Interviewer: The target is a bacteriocin immunity protein: MVGMAEPNLESLIKDLYNHARHDLSEDLVAALLETAKKLPTTNEQLQAVRLSGLVNRELLLNPKHPAPELLNLARFIKREEAKYRGTATSALMYEELFKML

The starting minibinder has 77 residues: MSLKKLLKEIARGMKELEDEALEKNNAKYYENLSLFISAAKSTLKKYIEYIEKNKGDSSKKALKEIKAILKYIKKFQ

Here is the predicted structure of the unmutated complex.
């Protein structure tokens, strides 16, 4: 059996940017670029959670035909949030996201 | 996005996805509905937190409207 790497945040945001950016709000496009720039030096899961607000907003604006790449990113973010729910790491991630508001 | 616009868009999107899912009866559209509901719940919870931190006379009405939408959304989980 060949070990297949699961999609990571970098590949997901690249796919979304390259294939669907024209269908996205400018705020989300800018956030994708900023996240890609920061990923080599920052926590992937924290960056995923930081994107969640803008991804959620994009899903709400285009419910019938979201880009497949947007759905892939949204599923990844949902899984990352679930992994950290109820842990000390989860509390830190929510505190940092709250400061962004 | 203003709260009033957000609530209006959530109600519209729920109806569109619900109708589409029933008509097409396939897993892709039910997954879209599930992700939409998750997005709506997460966004509304942030608004609740903001309103509770910035209490004012109008906040009671806003919270009541948000809670009504969340109750409606629970039907689809």
């Amino acid at each position: 059996m060949v070990g297949m790497a699961e999609p990571n945040l970098e590949s997901l945001i690249k796919d979304l940017y390259n294939h669907a950016r024209h269908d996205l709000s400018e705020d989300l496009v800018a956030a994708l670029l900023e996240t890609a720039k920061k990923l080599p030096t920052t926590n992937e899961q924290l960056q995923a959670v930081r994107l969640s607000g803008l991804v959620n907003r994009e899903l709400l604006l285009n419910p019938k035909h979201p880009a497949p790449e947007l759905l892939n990113l949204a599923r990844f973010i949902k899984r990352e949030e679930a992994k950290y729910r109820g842990t000390a790491t989860s509390a830190l991630m929510y505190e940092e996201l709250f400061k962004m508001l | 996005m203003s709260l009033k616009k957000l609530l209006k868009e959530i109600a519209r999107g729920m109806k569109e996805l619900e109708d589409e899912a029933l008509e097409k009866n396939n897993a892709k559209y039910y997954e879209n509905l599930s992700l939409f509901i998750s997005a709506a719940k997460s966004t509304l919870k942030k608004y609740i937190e903001y309103i509770e931190k910035n209490k004012g006379d109008s906040s009671k009405k806003a919270l009541k409207e948000i809670k009504a939408i969340l109750k409606y959304i629970k039907k689809f989980q």

Where do they meet?

Designer: The binder lays two helices against the target. Its I10, F36, A39 and T43 gather around target L60, while its L35 touches target L71 and R75, and its E31 forms a salt bridge with that arginine. All structures and binding effects here are computed, not measured.

Interviewer: With the start as incumbent, what do M1→W, S38→Y and A39→Y do?

Designer: Predicted affinity is lower, and no reliable pose emerges. Binder A39 fits against target N56, L59 and L60, where a tyrosine probably lacks room. The other mutations also add bulk at the interface and could share the blame.

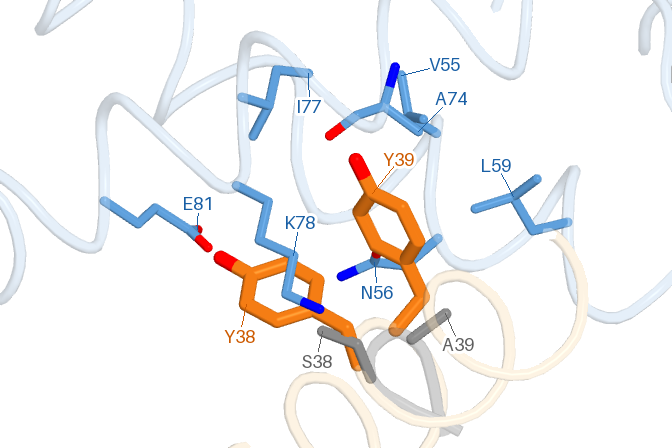
A39→Y and S38→Y overlaid on the earlier pose near target N56, L59 and K78, with old side chains gray, new ones orange and target residues blue. In every panel, a dashed line is a polar contact in that particular model; a bond that most other predictions lack is treated as absent in the text.

Interviewer: What about L17→A with L35→A?

Designer: That design ranks lower. Binder L17 normally covers target P63, and binder L35 covers target L71 and R75. Alanine presumably cannot reach these partners, though the new arrangement is uncertain.

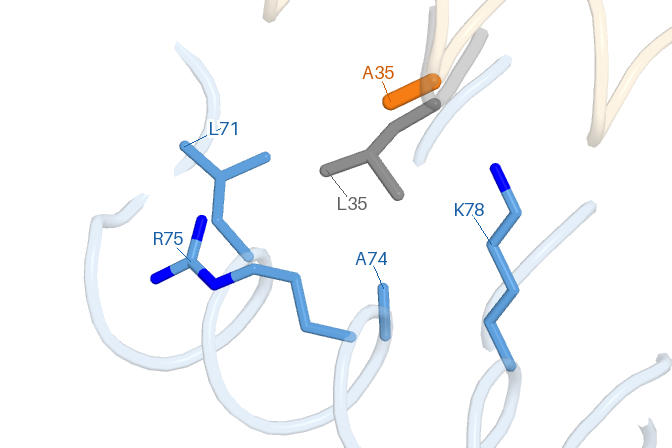
L35→A overlaid on the earlier pose beside target L71 and R75.

Interviewer: And I10→A with R12→Y?

Designer: It is a poorer predicted binder, with no dependable placement. In the incumbent, I10 rests on target L60, whereas R12 only grazes target L61. Lost hydrophobic packing is a plausible cause, but neither mutation is isolated.

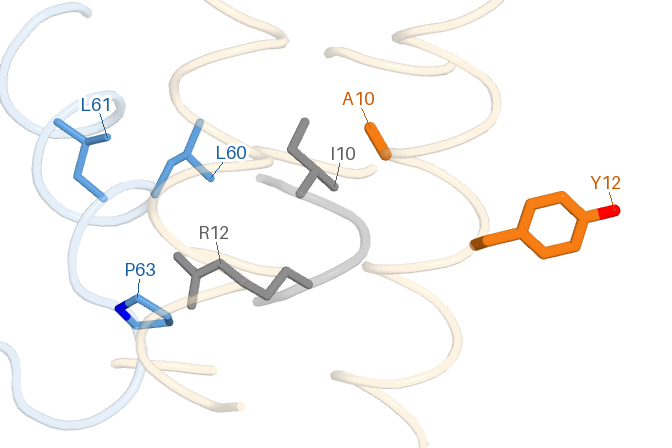
R12→Y and I10→A overlaid on the earlier pose near target L60 and L61.

Interviewer: How do M1→I, E16→K and N32→L fare?

Designer: Predicted affinity is essentially unchanged, so the incumbent stays. Binder L32 settles against target P66 and L71, and binder E20 gains a salt bridge to target K64, which binder K16 still touches. However, binder position 1 loosens from target R57 and L61, and binder L35 leaves target L71. These effects may cancel.

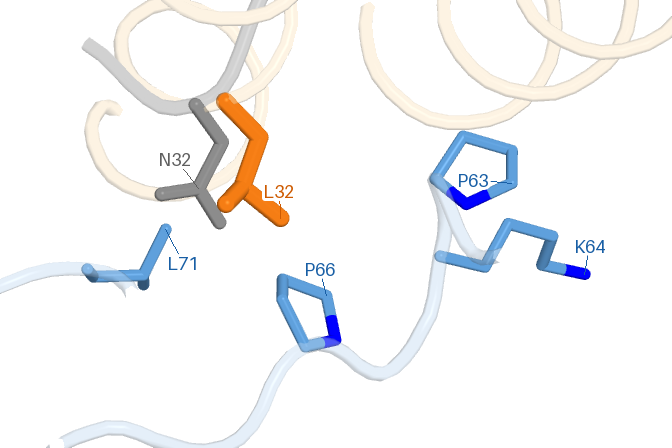
N32→L beside target P66 and L71.

Interviewer: What happens with R12→Q and K53→Q?

Designer: The design ranks about level and is not kept. Binder R12 gives up a marginal contact with target L61, and binder position 53 has no lasting partner either way, so little seems at stake.

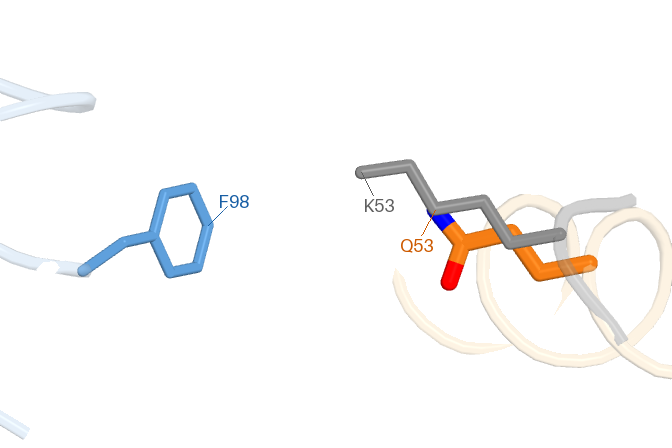
K53→Q shown with target F98.

Interviewer: And I10→M with L17→Y?

Designer: A predicted loss, with the pose in doubt. The binder's original branched side chains meet target L60 and P63. A flexible methionine and a broad ring may fit those surfaces less neatly.

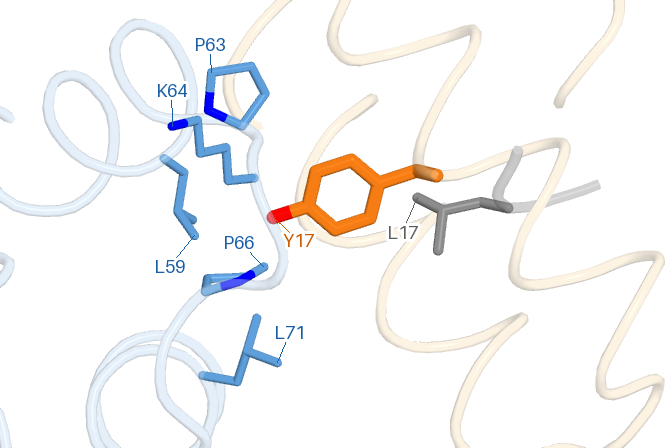
L17→Y near target P63, K64 and P66.

Interviewer: What comes of E16→Y, K46→N and G56→H?

Designer: Predicted affinity is higher, and all three enter the new incumbent. The pose shifts: binder K46 only skims target S52 and G53, but N46 lies against target Y94. Binder Y16 keeps the contact with target K64, and binder H56 has no steady partner. A short, neutral amide may suit the target's aromatic ring, though the credit cannot be divided.

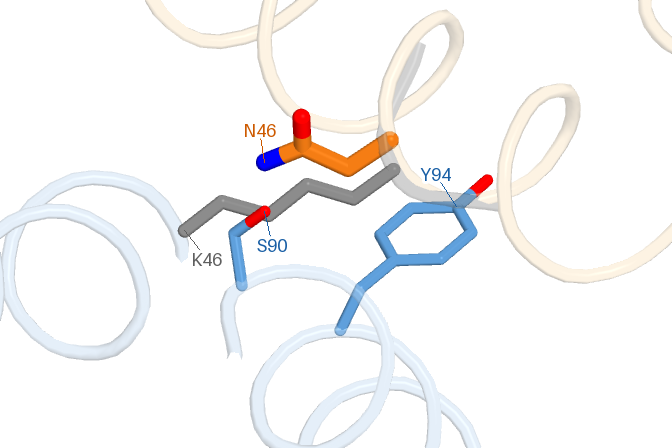
K46→N near target S90 and Y94, with the old binder overlaid on the new pose.

Interviewer: From there, what do F36→L and A39→T do?

Designer: They bring a large predicted loss, and no trustworthy pose. Binder F36 spans target L59, L60 and P63, and binder A39 sits against the same leucines. Leucine offers less surface than the ring, while branched threonine may crowd a close fit.

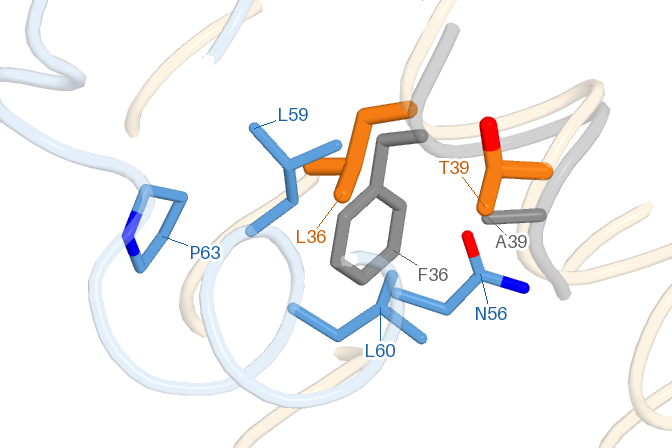
F36→L and A39→T against target N56, L59, L60 and P63.

Interviewer: How about L35→A with L44→I?

Designer: This ranks lower. Binder A35 loses target R75 and only brushes target L59 and L71. Binder F36 also leaves target L59, although binder N32 gains target P66. Binder position 44 stays out of contact, which points to the shortened side chain at 35 as the likelier cause.

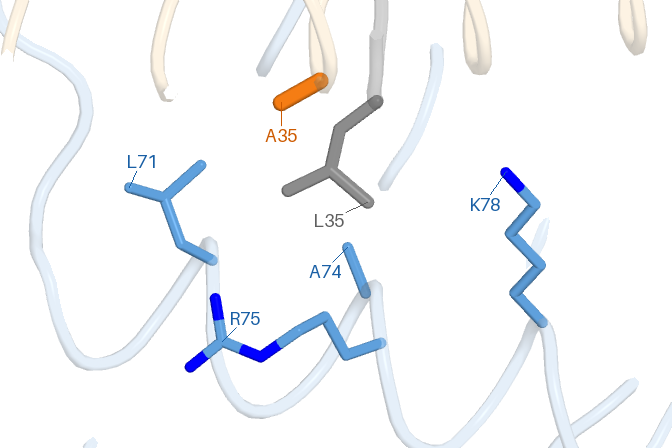
L35→A beside target L71 and R75.

Interviewer: And L17→P with A39→S?

Designer: Predicted affinity is far lower, and the binding mode is unresolved. Proline probably distorts the binder's first helix where it meets target P63. Serine may also bury a hydroxyl against target L59 and L60, whose side chains offer no hydrogen bond.

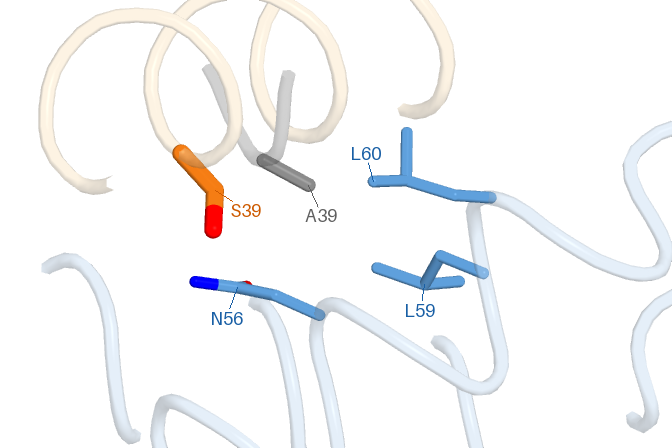
A39→S overlaid on the earlier pose near target N56, L59 and L60.

Interviewer: What of M14→N, Y47→Q and Y50→F?

Designer: Together they make a poorer predicted binder that cannot be placed reliably. Binder Y47 leans on target F98, and polar glutamine may be a weak substitute. Binder M14 has no regular target contact, so its mutation might act through the fold. Binder Y50 scarcely reaches target Y94, leaving its part unclear.

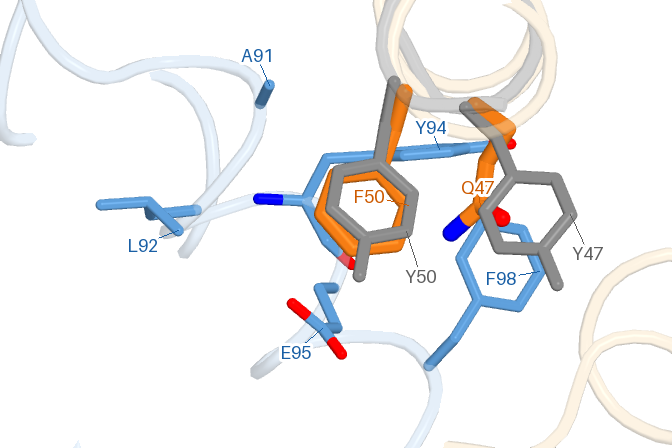
Y50→F and Y47→Q overlaid on the earlier pose near target Y94 and F98.

Interviewer: What do L35→H and Y47→M give?

Designer: A large predicted gain, and this becomes the incumbent. Binder H35 retains target L71 and R75, and binder M47 retains target F98. Hydrogen bonds appear from binder S38 to target K78 and from binder S42 to target Y94. Binder N32 gains target P66, while binder F36 loses target L59. Since the mutated positions keep their partners, the benefit may come from how the whole helix settles.

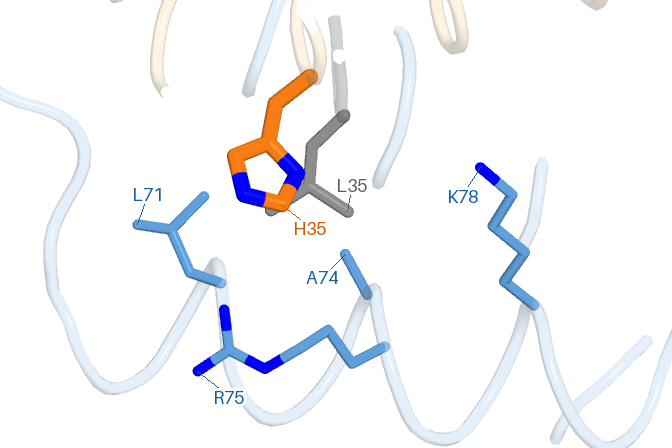
L35→H among target L71, R75 and K78.

Interviewer: And M1→G with I10→D?

Designer: That ranks far lower, without a credible pose. Glycine removes the binder side chain touching target L61. Aspartate puts a charge where binder I10 meets target L60, and burying it there is probably costly.

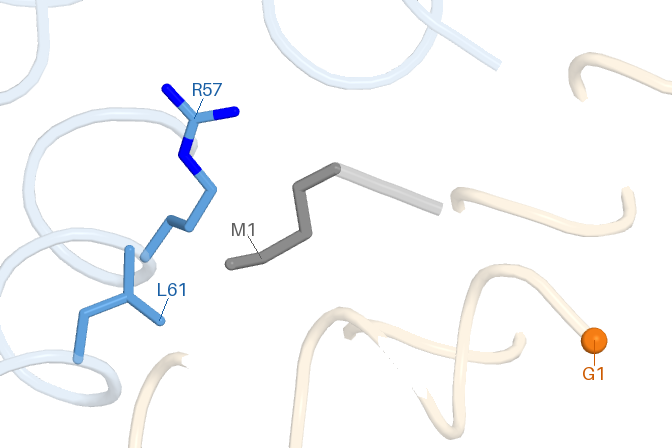
M1→G overlaid on the earlier pose near target R57 and L61.

Interviewer: How do Y16→E, F36→Y and M47→Q compare?

Designer: The result is a much poorer predicted binder. Binder Q47 loses target F98, binder M1 and E9 leave target L61, and binder S42 loses its hydrogen bond. Binder E16 and Y36 keep their partners, and new polar contacts to target K64 evidently do not compensate. Glutamine again looks ill suited to this hydrophobic patch, though it never appears alone.

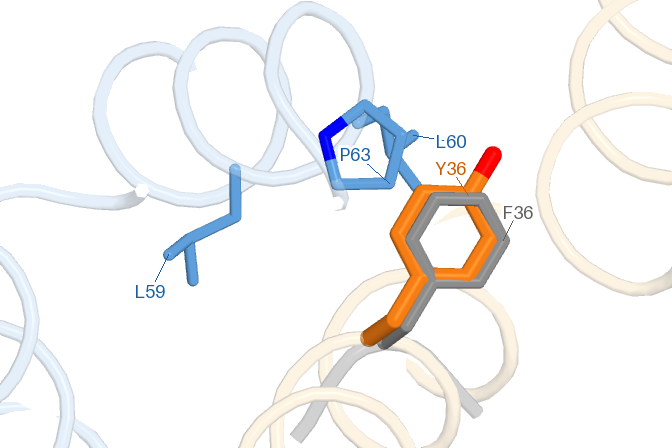
F36→Y against target L59, L60 and P63.

Interviewer: What about N32→M and H35→W?

Designer: Predicted affinity is much lower. Binder W35 keeps its partners and adds target A74, but binder M32 loosens from target P66. Farther along, hydrogen bonds to target Y94 rearrange and binder Y50 loses target L101. The larger side chains may displace the helix, but the contacts do not explain so steep a drop.

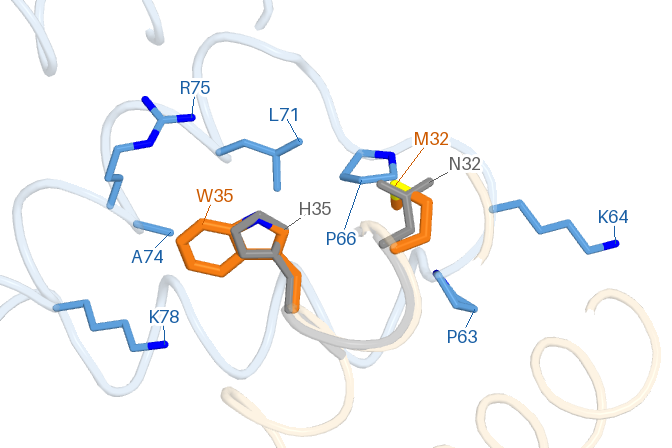
H35→W and N32→M near target P66, L71, A74 and R75.

Interviewer: And F36→S, A39→G and Y50→K?

Designer: A large predicted loss, with no settled pose. The first two strip nonpolar surface from around target L60, and glycine tends to destabilize helices. Lysine replaces a binder ring lying against target F98 and L101. All three could contribute.

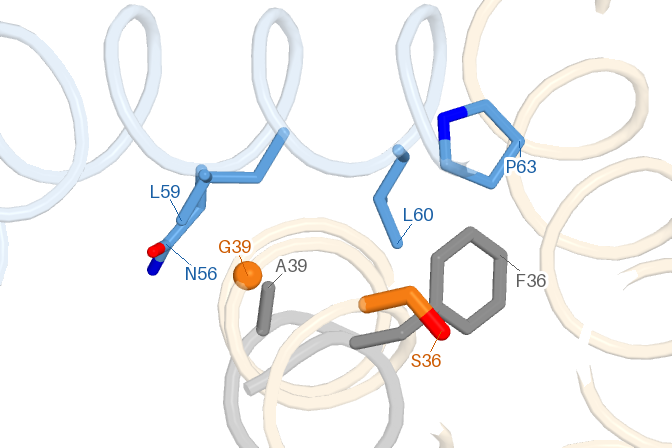
A39→G and F36→S overlaid on the earlier pose near target L59, L60 and P63.

Interviewer: Where do Y29→F, N32→H and N46→Q rank?

Designer: Far lower, and the placement is uncertain. Binder N32 meets target P66, and binder N46 meets target Y94 and F98, so larger replacements may fit badly. Yet leucine at 32 appears in an earlier design with no net loss, so size alone is a doubtful explanation there. Binder Y29 has no consistent target contact.

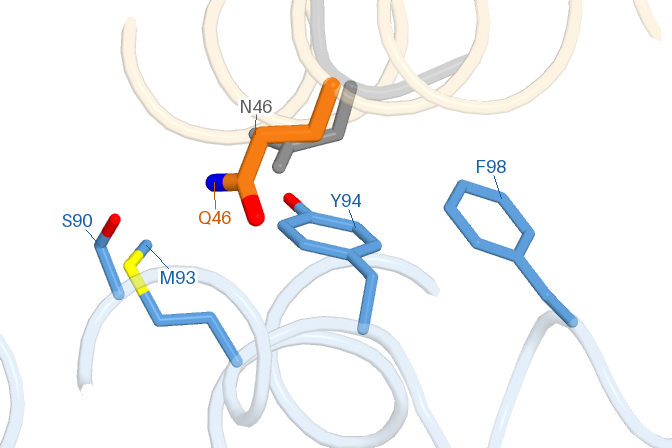
N46→Q overlaid on the earlier pose near target S90, Y94 and F98.

Interviewer: What happens with L6→F and Y50→F?

Designer: This is a far better predicted binder and takes over as incumbent. Binder L6 hardly reaches target R57, whereas F6 nestles among target R57, L60, L61 and M100. Binder F50 keeps target F98 and L101. Binder H35 gains a hydrogen bond to target R75 and binder M47 reaches target L97, though binder T43 loses a backbone hydrogen bond to target Y94. The ring at 6 plausibly fills a mostly hydrophobic gap, but removing the hydroxyl at 50 may also help.

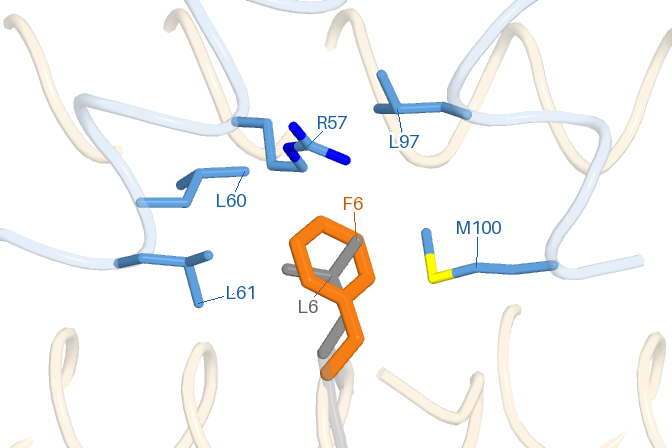
L6→F among target R57, L60, L61 and M100.

Interviewer: And E49→D with F50→A?

Designer: Predicted affinity is lower. Binder D49 loses the hydrogen bond to target S90, and binder A50 loses target F98 and L101. Both replacements appear too short to reach.

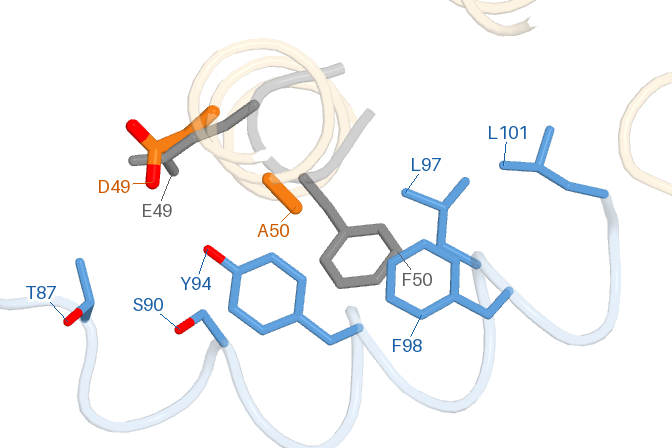
F50→A and E49→D near target S90, F98 and L101.

Interviewer: Which design ranks highest overall?

Designer: The one carrying L6→F, E16→Y, L35→H, K46→N, Y47→M, Y50→F and G56→H. It ranks far above the start, with a confidently predicted interface.

Its sequence is: MSLKKFLKEIARGMKYLEDEALEKNNAKYYENLSHFISAAKSTLKNMIEFIEKNKHDSSKKALKEIKAILKYIKKFQ

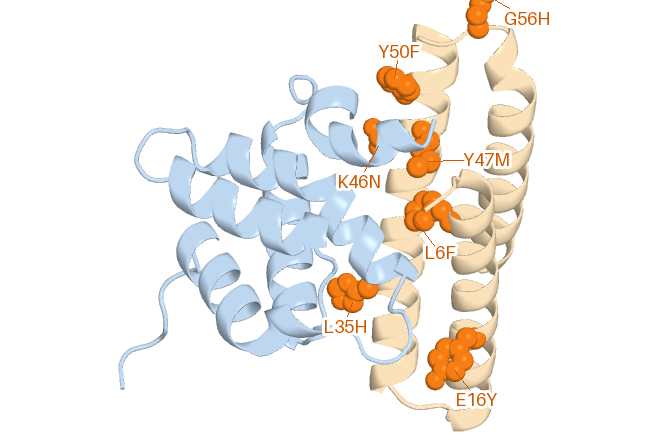
The final complex, with the target pale blue, the binder pale orange and side chains that differ from the start as orange spheres.

Interviewer: So what does this target want from a binder?

Designer: The predictions favor hydrophobic cover over two patches. Around target L60 and its neighbors, the binder does best with aromatic F6 and F36, branched I10 and L17, and a small A39. Against target L97, F98 and L101, it does best with nonpolar M47 and F50.

Polar contacts border these patches in the favored model. Binder H35 combines packing with a hydrogen bond to target R75, binder E31 pairs with that arginine, and binder S38 bonds to target K78. Binder N46 rests on target Y94 and joins binder E49 in bonding to target S90.

Because the mutations come in groups, single-position lessons remain inferences. Still, the predictions argue against resizing binder A39, replacing its F36, or trimming its positions 10, 17, 35 or 50 to alanine. They also disfavor charge in the hydrophobic patches, glutamine at 47, tryptophan at 35 and proline within a contacting helix.